Engineer: The target is a Trp operon repressor homolog: MSTTPETADFTEWQQVVDLLRQAALEQKDDVMLKLLLTPDEREALLARVNILHELMNGQRSQRKISELLGVGVATITRGSNELKHQSDDTKEWLASLLKKQQQ

The starting binder is a nanobody: EVQLVESGGGTVQPGGSLRLSCEVSGTIFGILRRGWDRQAPGKQRELVATIDVLGDINYADSVKGRFAISRDKDKNTVYLEMNNLKPEDTAVYYCDVKRLVSGTGAVADSWGQGTQVTVSS

Predicted structure:
Amino acid sequence: MSTTPETADFTEWQQVVDLLRQAALEQKDDVMLKLLLTPDEREALLARVNILHELMNGQRSQRKISELLGVGVATITRGSNELKHQSDDTKEWLASLLKKQQQ
Amino acid sequence: EVQLVESGGGTVQPGGSLRLSCEVSGTIFGILRRGWDRQAPGKQRELVATIDVLGDINYADSVKGRFAISRDKDKNTVYLEMNNLKPEDTAVYYCDVKRLVSGTGAVADSWGQGTQVTVSS
Repeated sequence: MSTTPETADFTEWQQVVDLLRQAALEQKDDVMLKLLLTPDEREALLARVNILHELMNGQRSQRKISELLGVGVATITRGSNELKHQSDDTKEWLASLLKKQQQ
Repeated sequence: EVQLVESGGGTVQPGGSLRLSCEVSGTIFGILRRGWDRQAPGKQRELVATIDVLGDINYADSVKGRFAISRDKDKNTVYLEMNNLKPEDTAVYYCDVKRLVSGTGAVADSWGQGTQVTVSS
């Protein structure tokens, strides 16, 4: 009866977040990301981090960001709209985080 | 380093079709855009079609509705399907990538040796 595993054990986004947090605390974040994401998905994350950085920096127009990174303007516009909906606290935290990574 | 090898070029009659392939190899992480350029004799190189790492596709106006770009993620291959070919499509077609260069933050373009497409009237 209960020996039939017909359900998924992980069903909520927060469970994924908790796994990633624990992996990072154990210095296994690189390994966990490589297990969870395909190479293409990892490249997409890299692109999204650069887009986010450029949008937070604010020095380039969206078209100039597209020319620099080679990503479509539609994706950059979508990212800009998503960022506009974040709280000031989140934007300040993100700006600080990205600045620290450049050192 | 990234290596790009184009294939699939040839000679066709107007209205014909060809499928170009580009195999991407070497140090391939960090490629943000894949695409095709072309250069006809005596003309400037022009961007024909692109597909970015996030799936956005763009075409030059001169090829919209006739050309289709796609990629096979498992084989690291990008394709250009060319239909209803016209004499003005005659050119050397180059596969290109735009890539983040590890350790420098620079963005660099790379392209292959090209493959000839000839549409004879």

How does it sit?

Analyst: It lies against a mostly helical patch. Both chains are numbered sequentially, without an antibody scheme. In CDR1, F29 and L32 cover the target's L46, A47 and L69 between them, while R34 and the backbone of G30 and I31 engage its E43. CDR2 runs from the target's A44 to T75, CDR3 reaches its L46, L68 and G70, and framework R71 pairs with its D40. Every structure and binding outcome here is a prediction, with no measurement behind it.

Engineer: What does L32F do in CDR1?

Analyst: Predicted affinity increases greatly, and this mutant becomes the current lead. Leucine touches the target's A47 and L69; phenylalanine keeps both and adds L46. The broader ring probably covers this nonpolar patch more completely.

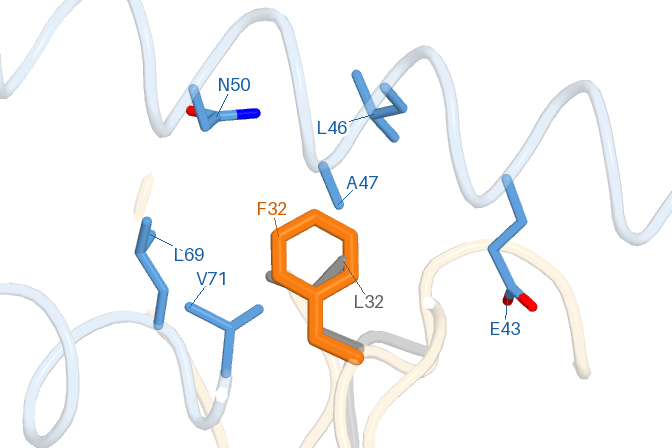
L32F near target L46, A47 and L69, with the old side chain gray, the new one orange and target residues blue. Here and below, any dashes link polar atoms that lie close in one sampled model; the text counts only contacts that most of the models share.

Engineer: And F29W, in the same loop?

Analyst: Predicted binding is sharply reduced, so the lead stands. F29 rests against the target's R42, E43 and L46, but the tryptophan mutant has no reliable placement. The contacts don't explain why.

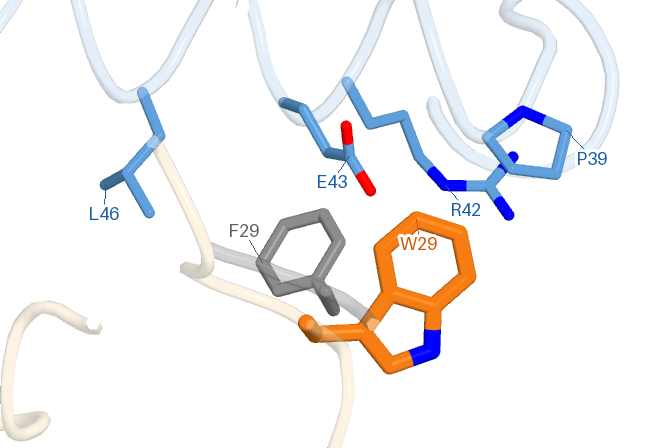
F29W beside target R42, E43 and L46.

Engineer: How about K98H in CDR3?

Analyst: Predicted binding is essentially unchanged, and the edit is not kept. Like lysine, histidine touches the target's G70, and it adds a hydrogen bond to the backbone of L68. Meanwhile, binder D52 loses a hydrogen bond to target T75, and binder L100 leaves target L46. Gains and losses may cancel.

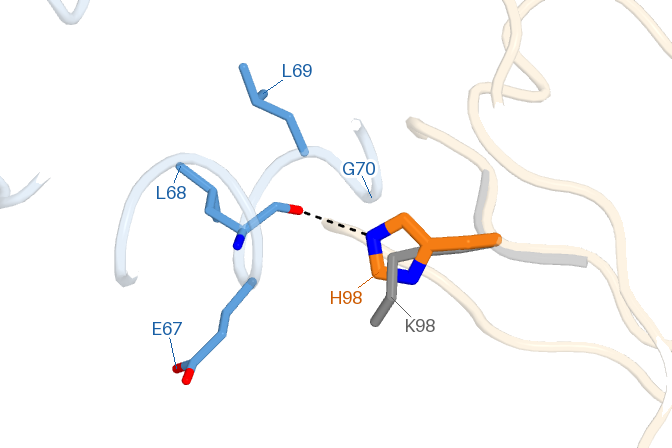
K98H with target L68, L69 and G70.

Engineer: What happens with F29D/F32Y?

Analyst: The modelled interface deteriorates badly. Both CDR1 phenylalanines contact the target's L46 in the lead, and the mutant's pose is uncertain. Aspartate could be repelled by the target's E43, and tyrosine brings a hydroxyl to a nonpolar patch, but either edit could be responsible.

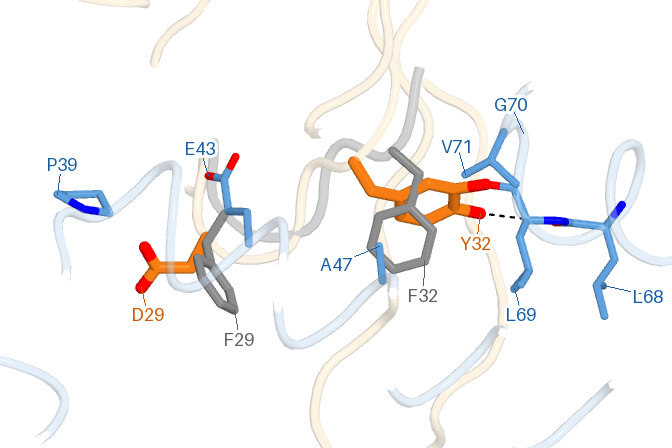
F29D/F32Y around target E43, A47 and L69.

Engineer: What about F29W/G30Y/L100T?

Analyst: Predicted affinity is far lower, with no dependable pose. F29W already does that alone, so little can be said about crowding G30, whose backbone bonds to the target's E43, or shortening L100 in CDR3, beside the target's L46.

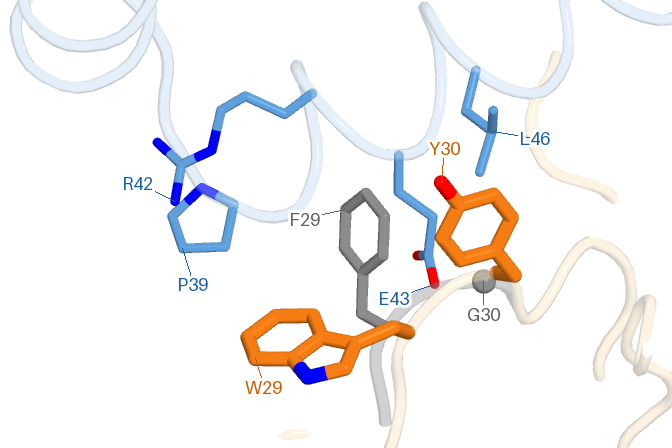
F29W and G30Y overlaid on the earlier design's pose, near target R42, E43 and L46.

Engineer: Suppose the edits are R34G/L100G.

Analyst: Predicted binding is heavily reduced. Glycine removes the side chains that form a salt bridge with the target's E43 and touch its L46, and may loosen both loops. The mutant finds no convincing position, and the two effects can't be separated.

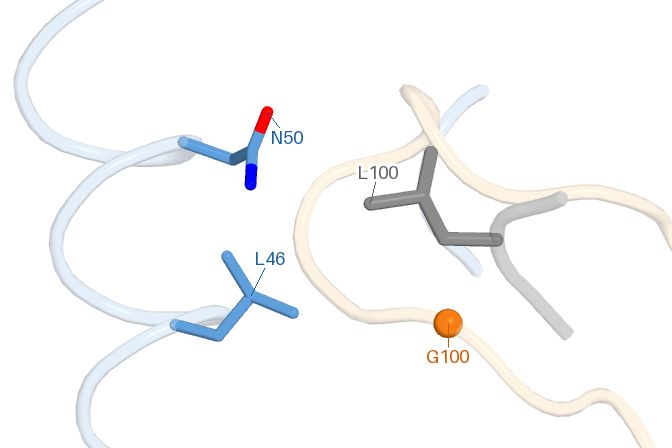
L100G overlaid on the earlier design's pose, beside target L46 and N50.

Engineer: And G30N/R34F, both in CDR1?

Analyst: Again predicted affinity decreases steeply, leaving the pose unresolved. Both original residues engage the target's E43. Phenylalanine cannot replace arginine's charge, and asparagine may disturb a backbone shape that glycine allows.

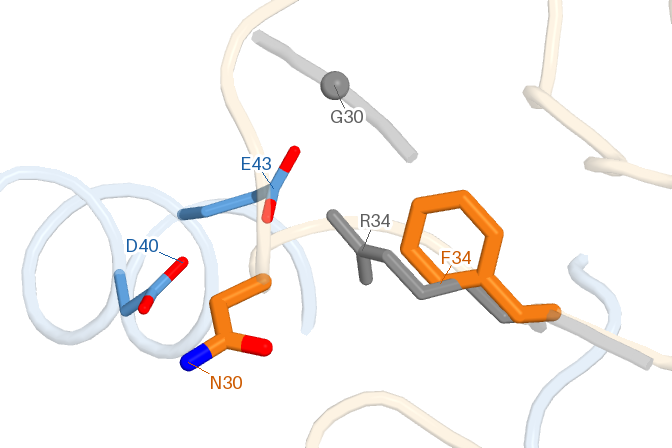
G30N/R34F overlaid on the earlier design's pose, near target D40 and E43.

Engineer: What does R34H do alone?

Analyst: The modelled interface deteriorates severely, and no placement is trustworthy. Histidine is shorter than arginine and mostly neutral, so it is a poor partner for the target's E43. Together with the glycine and phenylalanine mutants, this suggests that the current lead depends on R34.

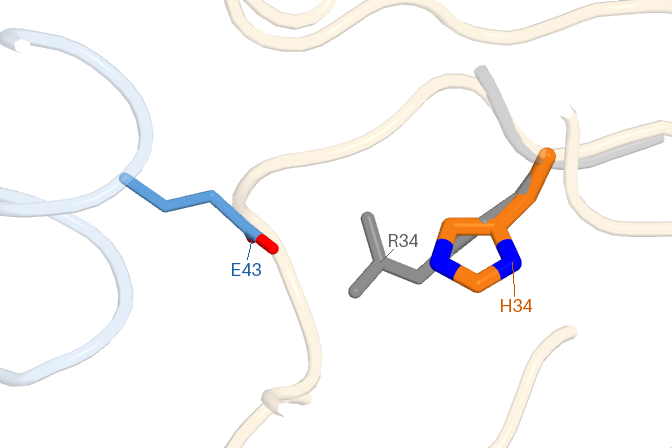
R34H overlaid on the earlier design's pose, next to target E43.

Engineer: How does F29M/L54I/V107D fare?

Analyst: Predicted affinity is much lower. Methionine removes the ring at 29, isoleucine reshapes CDR2's contact with the target's A44, R48 and T75, and aspartate puts charge where V107 grazes the target's L68 and L69. Without a settled pose, no single cause stands out.

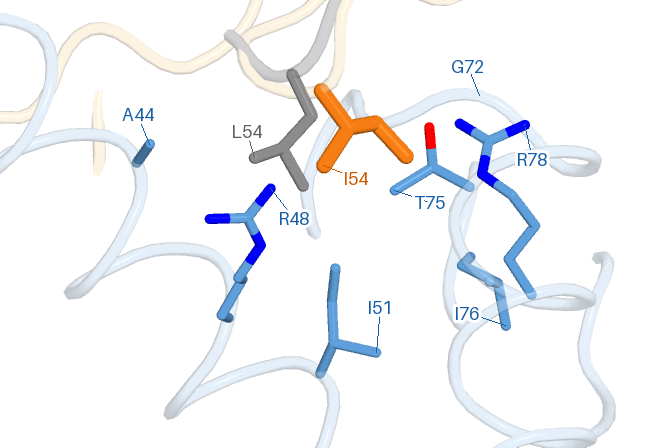
L54I overlaid on the earlier design's pose, among target A44, R48 and T75.

Engineer: And F32Q/L54S/D56P?

Analyst: Predicted binding is strongly reduced, and the complex is poorly defined. Polar side chains replace the hydrophobic ones facing the target's A47 and A44, which plausibly weakens the packing. Proline may also distort CDR2 where D56 meets the target's G72.

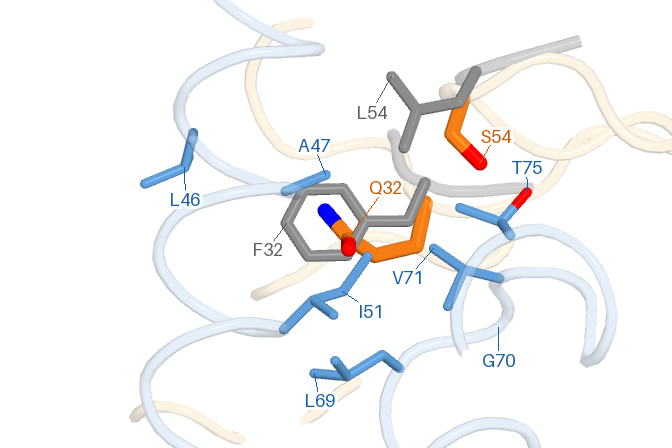
F32Q and L54S overlaid on the earlier design's pose, near target L46, A47, L69 and T75.

Engineer: What comes of F29W/V53I/K98H?

Analyst: Predicted binding is improved, and all three edits enter the current lead. W29 touches the target's R42, E43 and L46 as phenylalanine does, and I53 in CDR2 keeps valine's contacts with E43 and A44. H98 again bonds to the target's L68 backbone, and framework K73 gains a salt bridge to target D40. The binder loses R34's bridge to E43, D52's bond to T75 and L100's contact with L46.

Alone, F29W is strongly unfavorable and K98H neutral, so an edit's effect evidently depends on its surroundings. V53I is never isolated and cannot take sole credit.

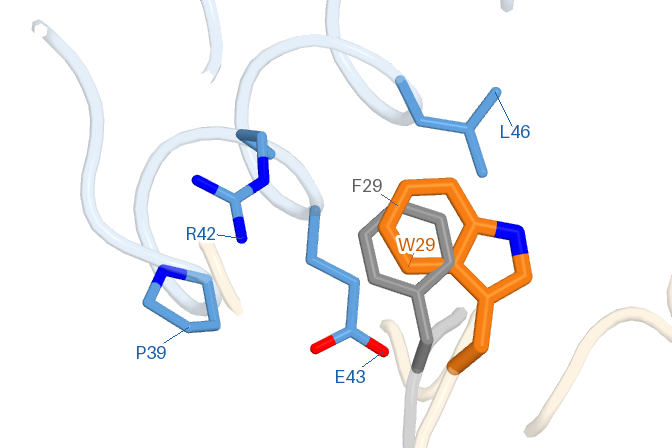
F29W with target P39, R42, E43 and L46.

Engineer: What about L54F/S102P?

Analyst: The modelled interface improves, making this the current lead. F54 retains leucine's contacts with the target's A44, R48 and T75 and extends to A47, I51 and V71, apparently filling a largely hydrophobic hollow. Binder D56 trades its contact with target G72 for a hydrogen bond to T75. Neither serine nor proline at 102 touches the target consistently. The ring is the likelier cause, though proline could help by stiffening CDR3.

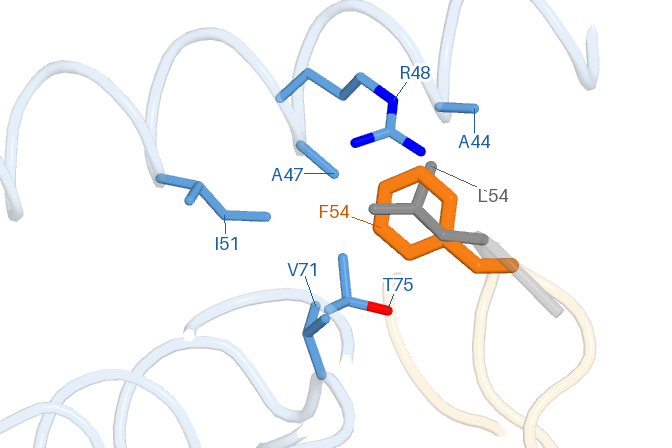
L54F among target A44, A47, R48, I51, V71 and T75.

Engineer: And G30Y/D52G?

Analyst: Predicted affinity decreases drastically, with no credible pose. Tyrosine adds bulk where the binder's backbone meets target E43. Glycine removes CDR2's D52 side chain, which lies against the target's V71 and bonds to its G72 backbone. Either could unseat the binder.

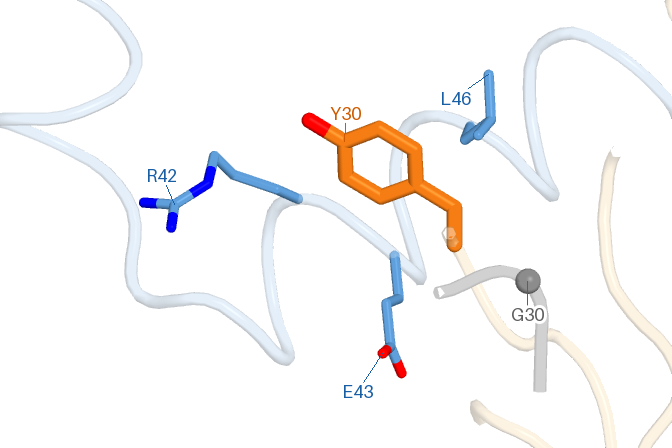
G30Y near target R42, E43 and L46.

Engineer: How does G30L/D52E/I53H compare?

Analyst: Predicted binding is greatly reduced, and the placement is doubtful. Position 30 again gains a side chain. Glutamate keeps the charge at 52 but may overshoot the target's G72, while histidine puts a polar ring against its E43 and A44. Their individual effects are unknown.

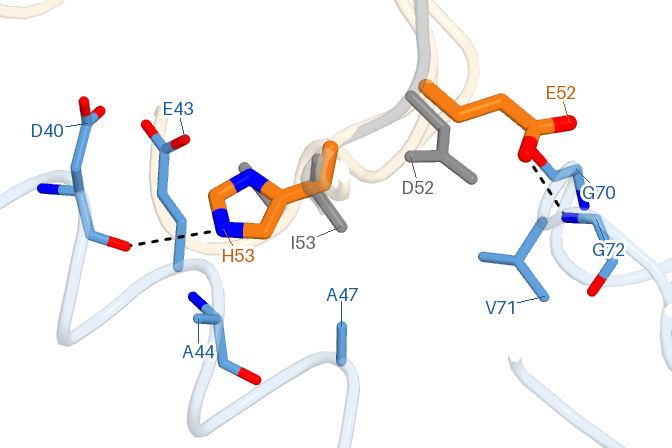
D52E and I53H around target E43, A44, V71 and G72.

Engineer: What does F32I/I53F give?

Analyst: Predicted affinity is far lower, with no stable arrangement emerging, although both residues stay hydrophobic. Shape may be the issue: isoleucine could underfill the target's L46, A47 and L69 patch, or phenylalanine could crowd its E43 and A44.

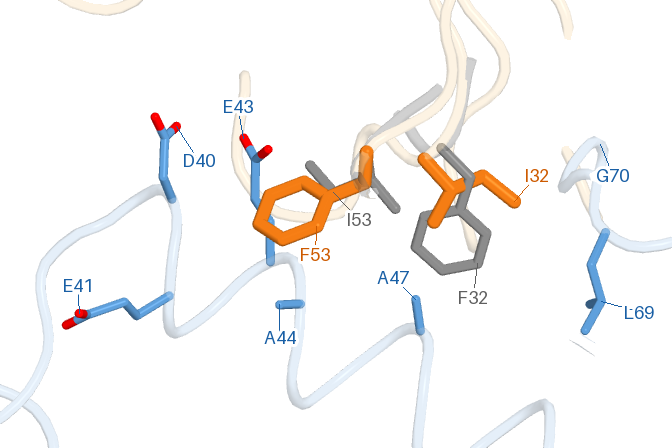
F32I/I53F near target E43, A44, A47 and L69.

Engineer: And F32E/R33L/L100I?

Analyst: The modelled interface deteriorates markedly, and the pose is indeterminate. Glutamate would bury charge in that same nonpolar patch, making it the natural suspect. However, the mutant also replaces R33, next to the target's G70, and L100, which now only brushes its N50.

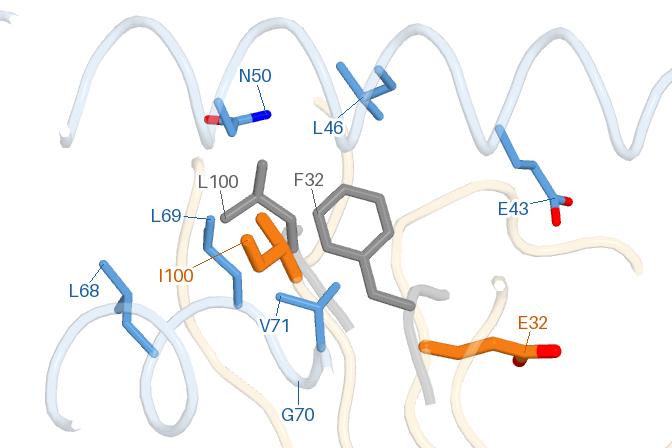
F32E and L100I around target L46, N50 and L69.

Engineer: Which design is best overall?

Analyst: The one carrying F29W/L32F/V53I/L54F/K98H/S102P. Its predicted binding is greatly improved over the start, and its interface is modelled with confidence.

Its sequence is: EVQLVESGGGTVQPGGSLRLSCEVSGTIWGIFRRGWDRQAPGKQRELVATIDIFGDINYADSVKGRFAISRDKDKNTVYLEMNNLKPEDTAVYYCDVHRLVPGTGAVADSWGQGTQVTVSS

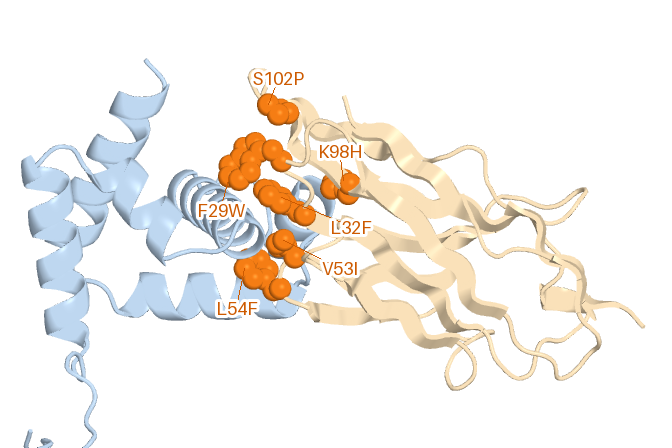
The whole final complex, with the target pale blue, the binder pale orange and side chains that differ from the start as orange spheres.

Engineer: So what does this target want from a binder?

Analyst: The predictions favor aromatic cover for its hydrophobic surface. The clearest case is phenylalanine at binder position 32, over the target's L46, A47 and L69. Phenylalanine also suits 54, reaching the target's I51 and V71. Position 29 takes an aromatic residue, with tryptophan favored only in combination, and 53 takes valine or isoleucine.

Polar contacts surround that core. The backbone of G30 and I31 holds the target's E43, R71 and K73 pair with its D40, D52 and D56 bond to its G72 backbone and T75, and H98 bonds to its L68 backbone.

The predictions disfavor mutants with polar or charged residues at 32, a side chain at 30, a replacement for D52 or a ring at 53, though that evidence comes from combined edits. They also favor keeping R34: every mutant replacing it fares far worse, even though the best design does without its salt bridge.